Engineer: How does a small helical binder grip a surface that mixes acidic loops, exposed backbone and aromatic rings? The target is a Phage-Barnase-EndoU-ColicinE5/D-RelE like nuclease 2 domain-containing protein, and the binder has 68 residues.

Target sequence: MNLPSFLPPFLNLDGDWCEVLDNLYKVFRRDFIERPLFYRACRVFCDSRKVDSDKEEAFWHLITKEQGGERLVDYGRAKRLPWIRPIIENSDRPEIKEWEYLEKGKKVRVYLWVEDHDYVVVLERKGNRCFLVTAYYVEGESTRRRLRRKYEKRL

Starting binder: MSKEIRREVRKVLSAARDNKLSEKGHEKLLKVINRLFKRAGKDPEAIELVNAAYRLVVRKLRELEERQ

Folding the sequences together gives this model.
Amino acid sequence: MNLPSFLPPFLNLDGDWCEVLDNLYKVFRRDFIERPLFYRACRVFCDSRKVDSDKEEAFWHLITKEQGGERLVDYGRAKRLPWIRPIIENSDRPEIKEWEYLEKGKKVRVYLWVEDHDYVVVLERKGNRCFLVTAYYVEGESTRRRLRRKYEKRL
Amino acid sequence: MSKEIRREVRKVLSAARDNKLSEKGHEKLLKVINRLFKRAGKDPEAIELVNAAYRLVVRKLRELEERQ
């Protein structure tokens, strides 16, 4: 299945880990820190608190999964890191299922789901700005069904 | 350099070379590799060994991707 034109290829994770990590961080900074990012007219921000290795919490969140209380780099998330900004910027494209959903606690979340490629970006409305909550590769039919149910109950 | 790191790297390399692991199996090996990098700290010999395991596992993941 061919990638939509707005998605870059997977990031190359070959080579030695510290160089791969440096490249991942360069992509993160380019896409989320150094350039303003908009979801439609809404400025997007992320958790910019500096944490492990003087890198942002959002950076680690976007390339890792938690396993057994431990944050570990996840291949599927890491290689798709450069997909997040294009998905947000091209949210009106037909390849993207775009909807808002009222979560518990009256939080309004925006879902941007590239269904044919099993990747979803989740934002949360914060007044006139949007917070980047998460982005992940969709694994398994149960997660797909859950996302489809939310879409059916969309605002 | 810890004998345990060398032993664990050999286990990862052996498992990756076996060609019986699924994509998820190789992703689990990457989790082990992540832990090994933390244990290696700044020891250059340990880092080099863990990098060898990292490179092989990523290569196998890419080979599996190309077959999809």

Analyst: It has to complement charges, satisfy polar groups and cover hydrophobic patches at once. Binder helix 2 runs along the target's E70–V73 strand, while helix 3 faces the target's F10–D16 loop, W17 and Y75. Every structure and binding effect here comes from a prediction model, not a laboratory test.

Engineer: The first step is E27→S/R55→N. Binder E27 sits near the like-charged target E139, and R55 touches target G15 and pairs with D16.

Analyst: It ranks far lower than the starting design, our incumbent, and yields no reliable complex. Losing the salt bridge may outweigh any relief from repulsion, though the mutations aren't separated.

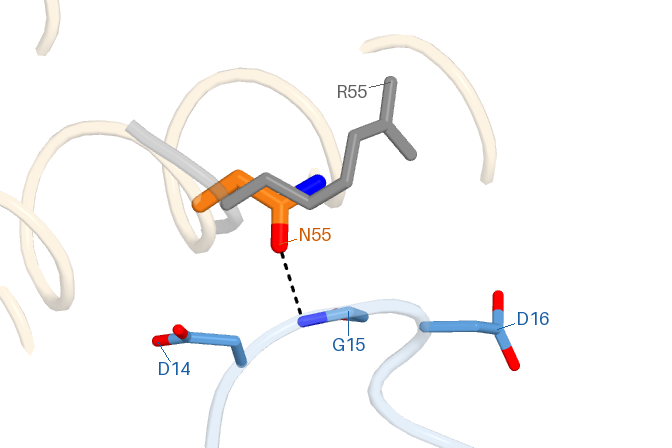
R55→N near target D14, G15 and D16, with the old side chain gray, the new one orange and target residues blue. Each close-up shows one of several predicted models, with close polar atoms joined by dashes; the text counts only contacts that most of the models share.

Engineer: What about R55→Q/L61→I? Binder L61 rests on target Y75, and R55 has its D16 partner.

Analyst: Predicted affinity decreases sharply. I61 still meets Y75 and Q55 meets G15, but the salt bridge disappears, and binder Y54 leaves target G15 and V20. A new hydrogen bond from binder N51 to D16 seems a poor replacement for the charge pair.

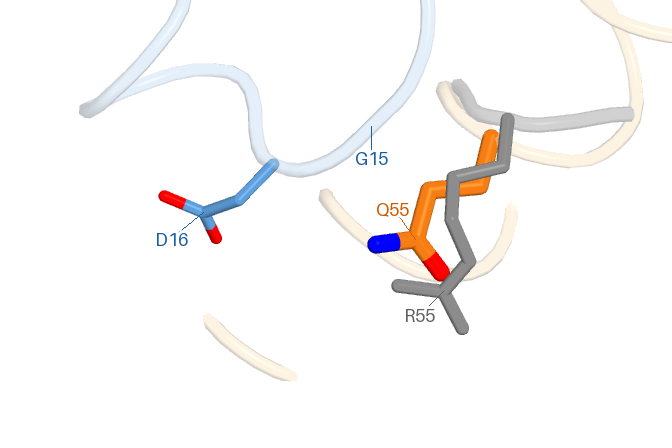
R55→Q beside target G15 and D16.

Engineer: K31→Q/R55→T? Besides changing R55, this replaces a lysine that lies against target L72 and pairs with D74.

Analyst: It is predicted to bind much more weakly. Q31 touches target Q67 and L72, and T55 hydrogen-bonds to the G15 backbone. Both salt bridges are gone, suggesting that neutral polar groups serve these acids less well.

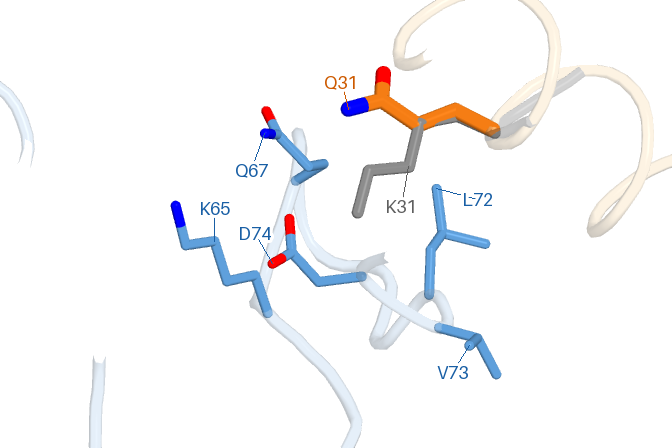
K31→Q among target Q67, L72 and D74.

Engineer: F37→P/R62→Q? Binder F37 contacts target W17, and R62 forms a salt bridge with target D14.

Analyst: It is far inferior by the score, without a dependable pose. Proline removes an aromatic contact and probably disrupts helix 2, so this says little about glutamine itself.

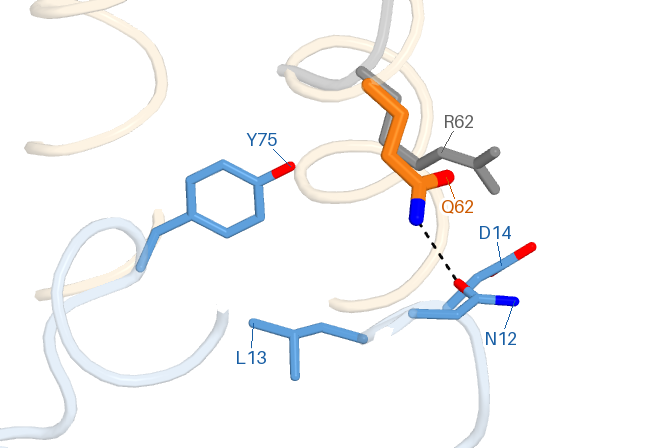
R62→Q near target N12, L13, D14 and Y75.

Engineer: K31→R/L61→M changes the binder's contacts with target L72 and D74, and with Y75.

Analyst: That ranks lower. M61 stays on Y75, while R31 touches Q67 and L72 but misses the D74 bridge, and binder E65 loses target F10. Keeping a charge apparently doesn't guarantee keeping its geometry.

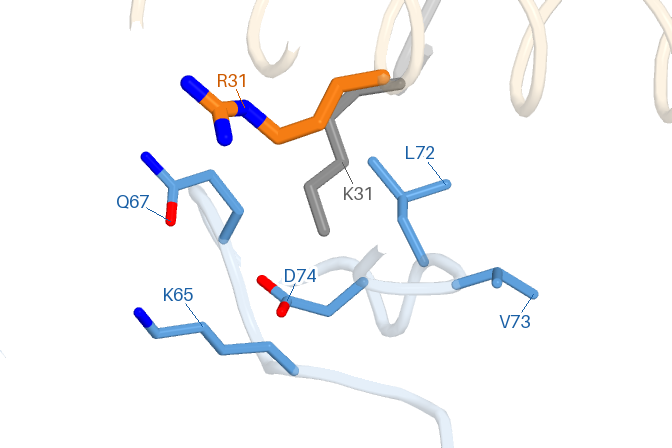
K31→R among target Q67, L72 and D74.

Engineer: R62→Y/E65→R? R62 pairs with target D14. Binder E65 touches target F10, hydrogen-bonds to Y75 and pairs with K79.

Analyst: This is expected to reduce affinity greatly, and the binder's placement becomes uncertain. Two salt bridges lose their partners, and arginine would face the positive K79, a likely repulsion.

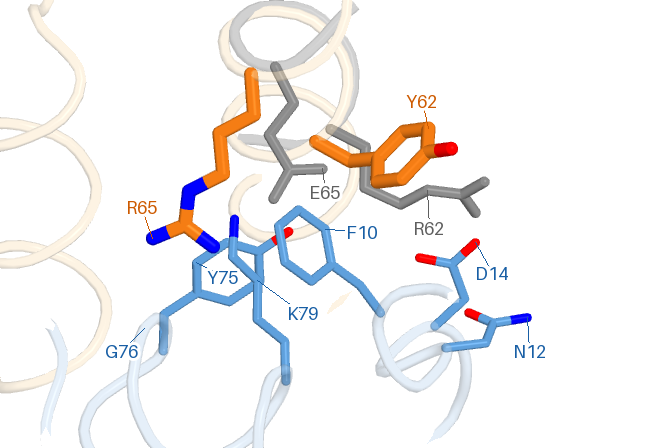
R62→Y/E65→R laid onto the earlier design's pose, near target F10, D14, Y75 and K79.

Engineer: R35→M/Y54→L? Binder R35 lies along target L72 and pairs with E70. Y54 covers target G15, W17 and V20 and hydrogen-bonds to the L13 backbone.

Analyst: It ranks much lower, with no trustworthy arrangement. Both replacements are hydrophobic, but methionine lacks the charge and leucine lacks the ring and hydroxyl. Either loss could matter.

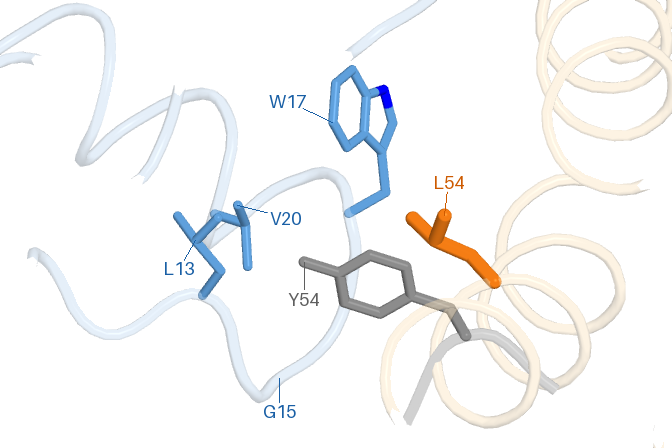
Y54→L near target L13, G15, W17 and V20.

Engineer: L61→E/R62→N alters neighbors that touch target Y75 and D14, respectively.

Analyst: Predicted affinity decreases steeply, and no convincing complex emerges. The pair trades a hydrophobic contact for an acid and removes a positive charge, probably a poor match beside an acidic loop.

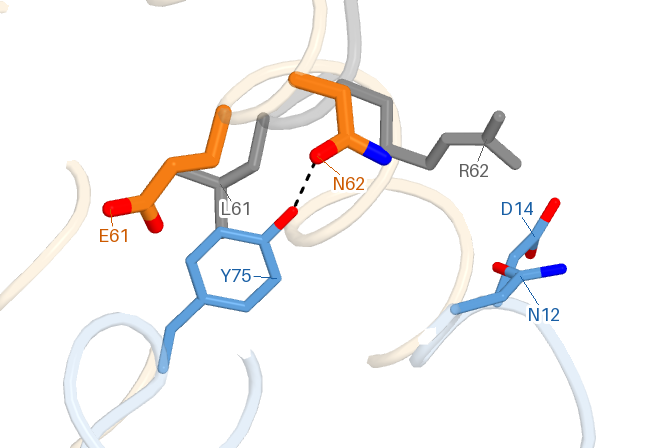
L61→E/R62→N near target N12, D14 and Y75.

Engineer: D18→S/R39→M? Neither binder residue, one in a loop and one in helix 2, consistently touches the target.

Analyst: It is inferior by the score. The replacements also stay clear of the target, while binder K31 swaps its bridge with target D74 for a hydrogen bond to Q67. Any effect is presumably indirect, and the contacts don't reveal its origin.

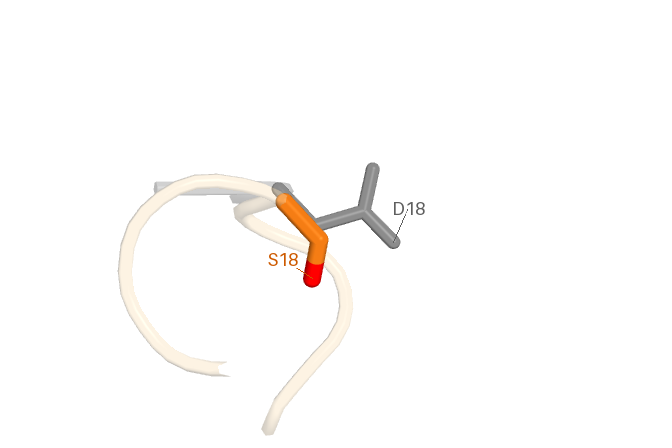
D18→S, with no target residue close enough to be drawn.

Engineer: V58→H/R62→T? Binder V58 sits against target L13 and D14, one helical turn from R62 and its D14 bridge.

Analyst: The pair is predicted to bind far more weakly, with no well-defined pose. Histidine may fit the loop poorly, and threonine has neither arginine's reach nor its charge.

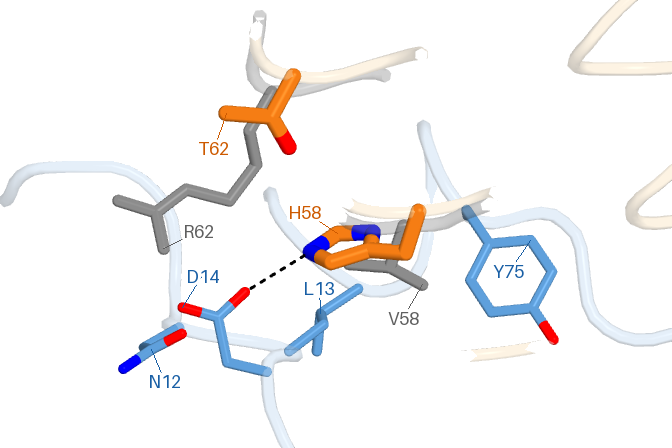
V58→H/R62→T near target N12, L13, D14 and Y75.

Engineer: F37→Y/R62→K puts similar side chains at the contacts with target W17 and D14.

Analyst: It ranks far lower. Y37 and K62 preserve those contacts, but binder K38 and N51 lose hydrogen bonds to the backbone of target R71 and W17, and K31 loses its D74 bridge. Even conservative mutations may unsettle the wider interface.

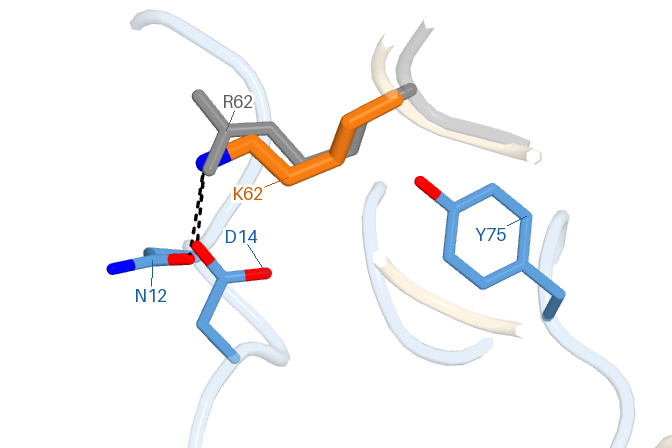
R62→K beside target N12, D14 and Y75.

Engineer: And K31→R/R62→H, at the binder's bridges to target D74 and D14?

Analyst: Predicted affinity decreases. R31 again settles on target Q67 and L72, and H62 only grazes Y75. Both bridges go with little in exchange, which plausibly accounts for the decline.

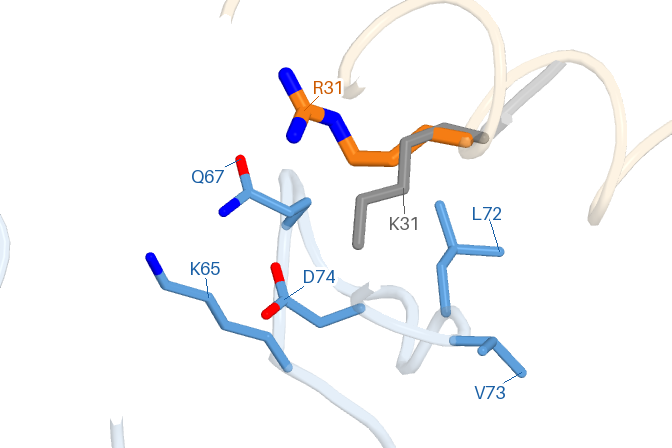
K31→R among target Q67, L72 and D74.

Engineer: K38→R/E65→D? Binder K38 hydrogen-bonds to the target's R71 backbone, and E65 engages target F10, Y75 and K79.

Analyst: This is superior by the score and becomes the incumbent, so both mutations carry forward. R38 keeps the backbone bond and adds a salt bridge to target E70. The shorter D65 retains the F10 contact, Y75 hydrogen bond and K79 bridge. The added charge pair is a plausible cause, but neither mutation is isolated.

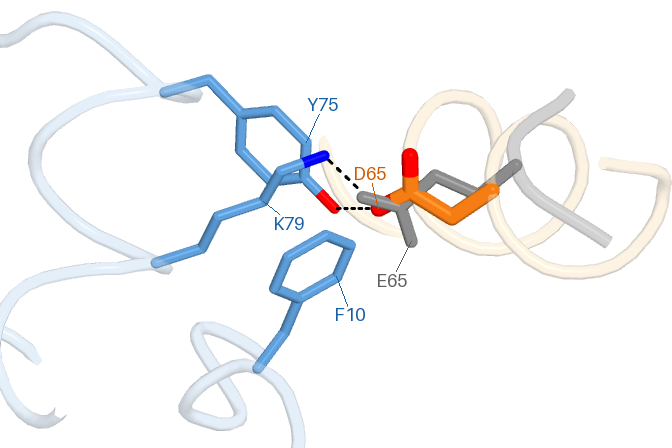
E65→D beside target F10, Y75 and K79.

Engineer: On that background, K31→R/L61→I? Binder K31 now touches just target L72, and L61 still meets Y75.

Analyst: It is expected to reduce affinity substantially. R31 adds target Q67 and I61 keeps Y75, but binder D65 loses F10 and its Y75 hydrogen bond. Isoleucine's branching near the backbone may shift helix 3. Both variants containing it fare badly, though each has a second mutation.

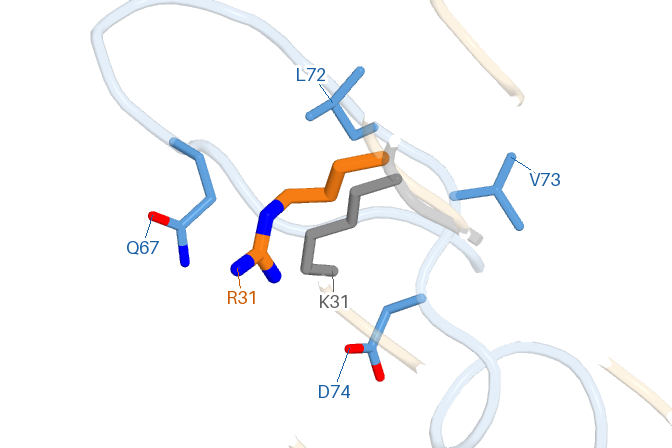
K31→R among target Q67, L72, V73 and D74.

Engineer: V58→Y/R62→V? In the incumbent, V58 touches target L13 and R62 pairs with D14.

Analyst: It is much inferior by the score. Y58 hydrogen-bonds to the L13 backbone, and binder R59 takes over the D14 bridge. However, V62 makes no lasting contact and D65 loses target F10. Rescuing the charge pair appears insufficient.

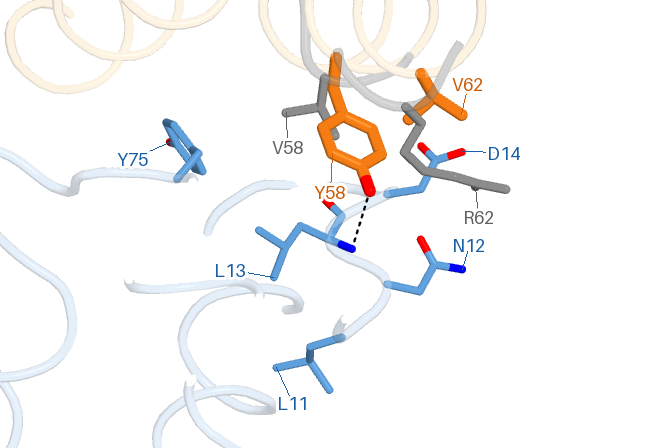
V58→Y/R62→V near target N12, L13, D14 and Y75.

Engineer: L30→F/L61→P replaces two binder leucines that both lean on target Y75.

Analyst: It ranks far lower, and the docking is unreliable. Proline probably distorts helix 3, which leaves phenylalanine's own effect unknown.

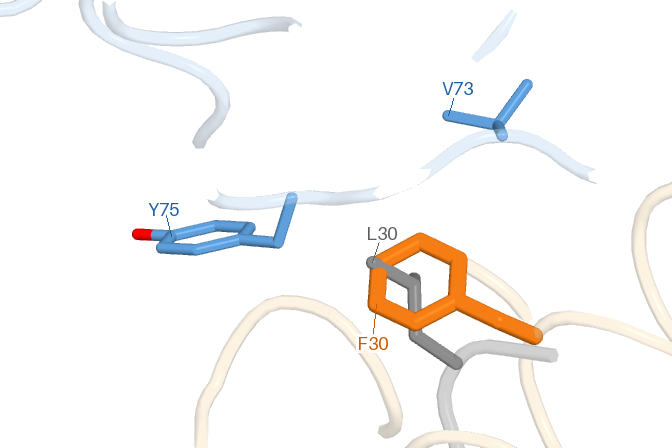
L30→F near target V73 and Y75.

Engineer: N51→Y/R55→M? Binder N51 touches target D16 and hydrogen-bonds to the W17 backbone, while R55 bridges to D16.

Analyst: Predicted affinity decreases greatly, leaving no credible pose. The amide and the positive charge vanish together, likely depriving this end of the loop of its polar partners.

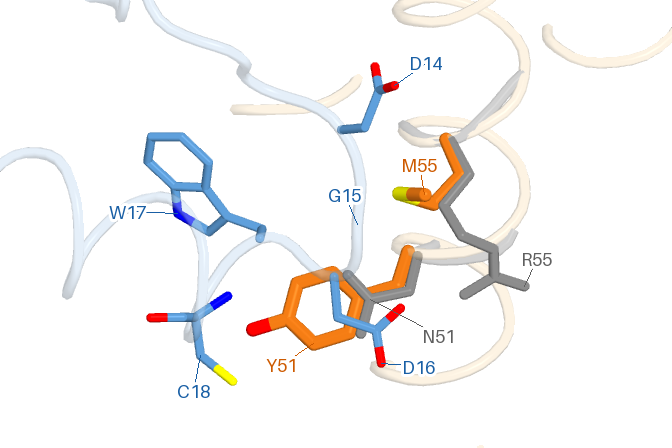
N51→Y/R55→M laid onto the earlier design's pose, near target G15, D16 and W17.

Engineer: N34→F/R62→Q? Binder N34 lies against target L72 and V73, and R62 holds the D14 bridge.

Analyst: This is predicted to bind more tightly, and both mutations join the incumbent. F34 contacts target W17 and V73, a natural patch for an aromatic ring. Q62 hydrogen-bonds to target N12 and the L13 backbone, touches Y75 and bonds to it through a backbone group. Binder R59 inherits the D14 bridge, although Y54 loses target V20. Either mutation could drive the gain. Glutamine's earlier showing may reflect its proline partner, though the background also differs.

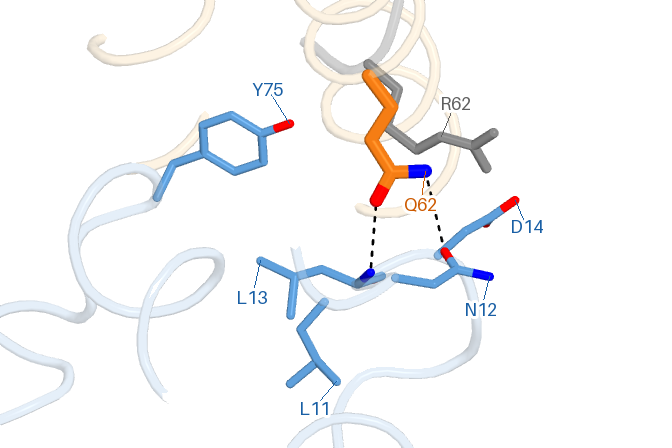
R62→Q among target N12, L13, D14 and Y75.

Engineer: K28→E/L30→N? Binder K28 has no regular target contact, and L30 rests on Y75.

Analyst: It ranks about level, and the incumbent stays. E28 remains out of contact, N30 only brushes target V73 and Y75, and binder Y54 loses target G15. The leucine's contact may be dispensable, unless the mutations offset each other.

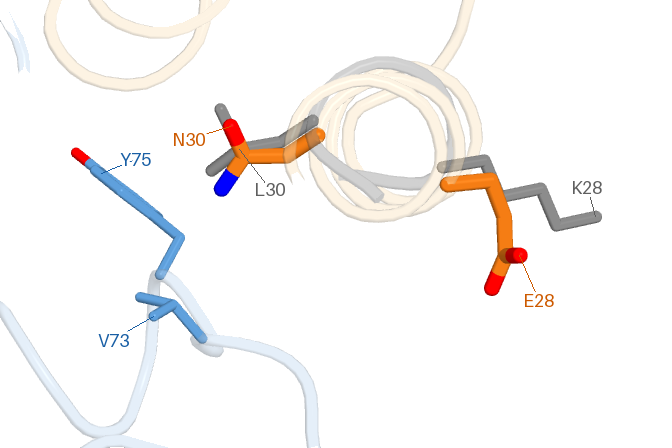
K28→E/L30→N near target V73 and Y75.

Engineer: Which design is best overall?

Analyst: The one carrying N34→F/K38→R/R62→Q/E65→D. It ranks higher than the start and has a confidently predicted interface.

Final binder: MSKEIRREVRKVLSAARDNKLSEKGHEKLLKVIFRLFRRAGKDPEAIELVNAAYRLVVRKLQELDERQ

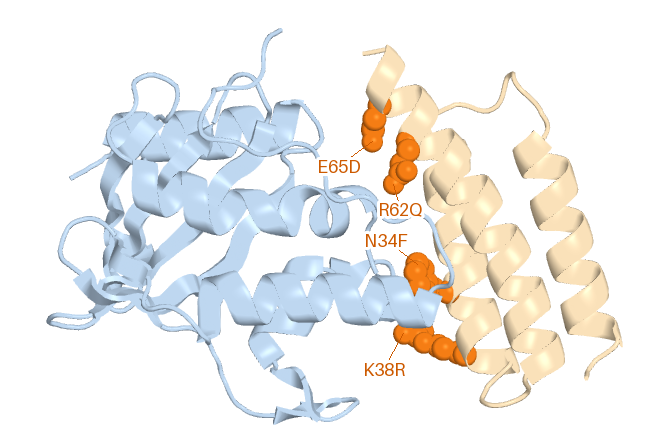
The whole final complex, with the target pale blue, the binder pale orange and side chains that differ from the start as orange spheres.

Engineer: So what does this target want from a binder?

Analyst: The predictions favor matched charges around a hydrophobic center, with the caveat that every step changes two residues. Binder R35 and R38 pair with target E70, R55 with D16, R59 with D14, and D65 with K79. Every variant lacking R55 ranks far lower, whereas D14 can change partners, leaving position 62 free for a hydrogen-bonding glutamine.

In the center, the favored design puts aromatic F34, F37 and Y54 against target W17, compact V58 against L13 and leucine 61 against Y75. Binder R38, N51 and Y54 also hydrogen-bond to the target's backbone. Positions 28 and 30 look more permissive.

The predictions argue against proline in the contact helices, a positive charge facing target K79, and removing salt bridges without replacement. They also caution against assuming that similar side chains are interchangeable, since every variant with arginine at binder position 31 or a replacement for L61 ranks lower.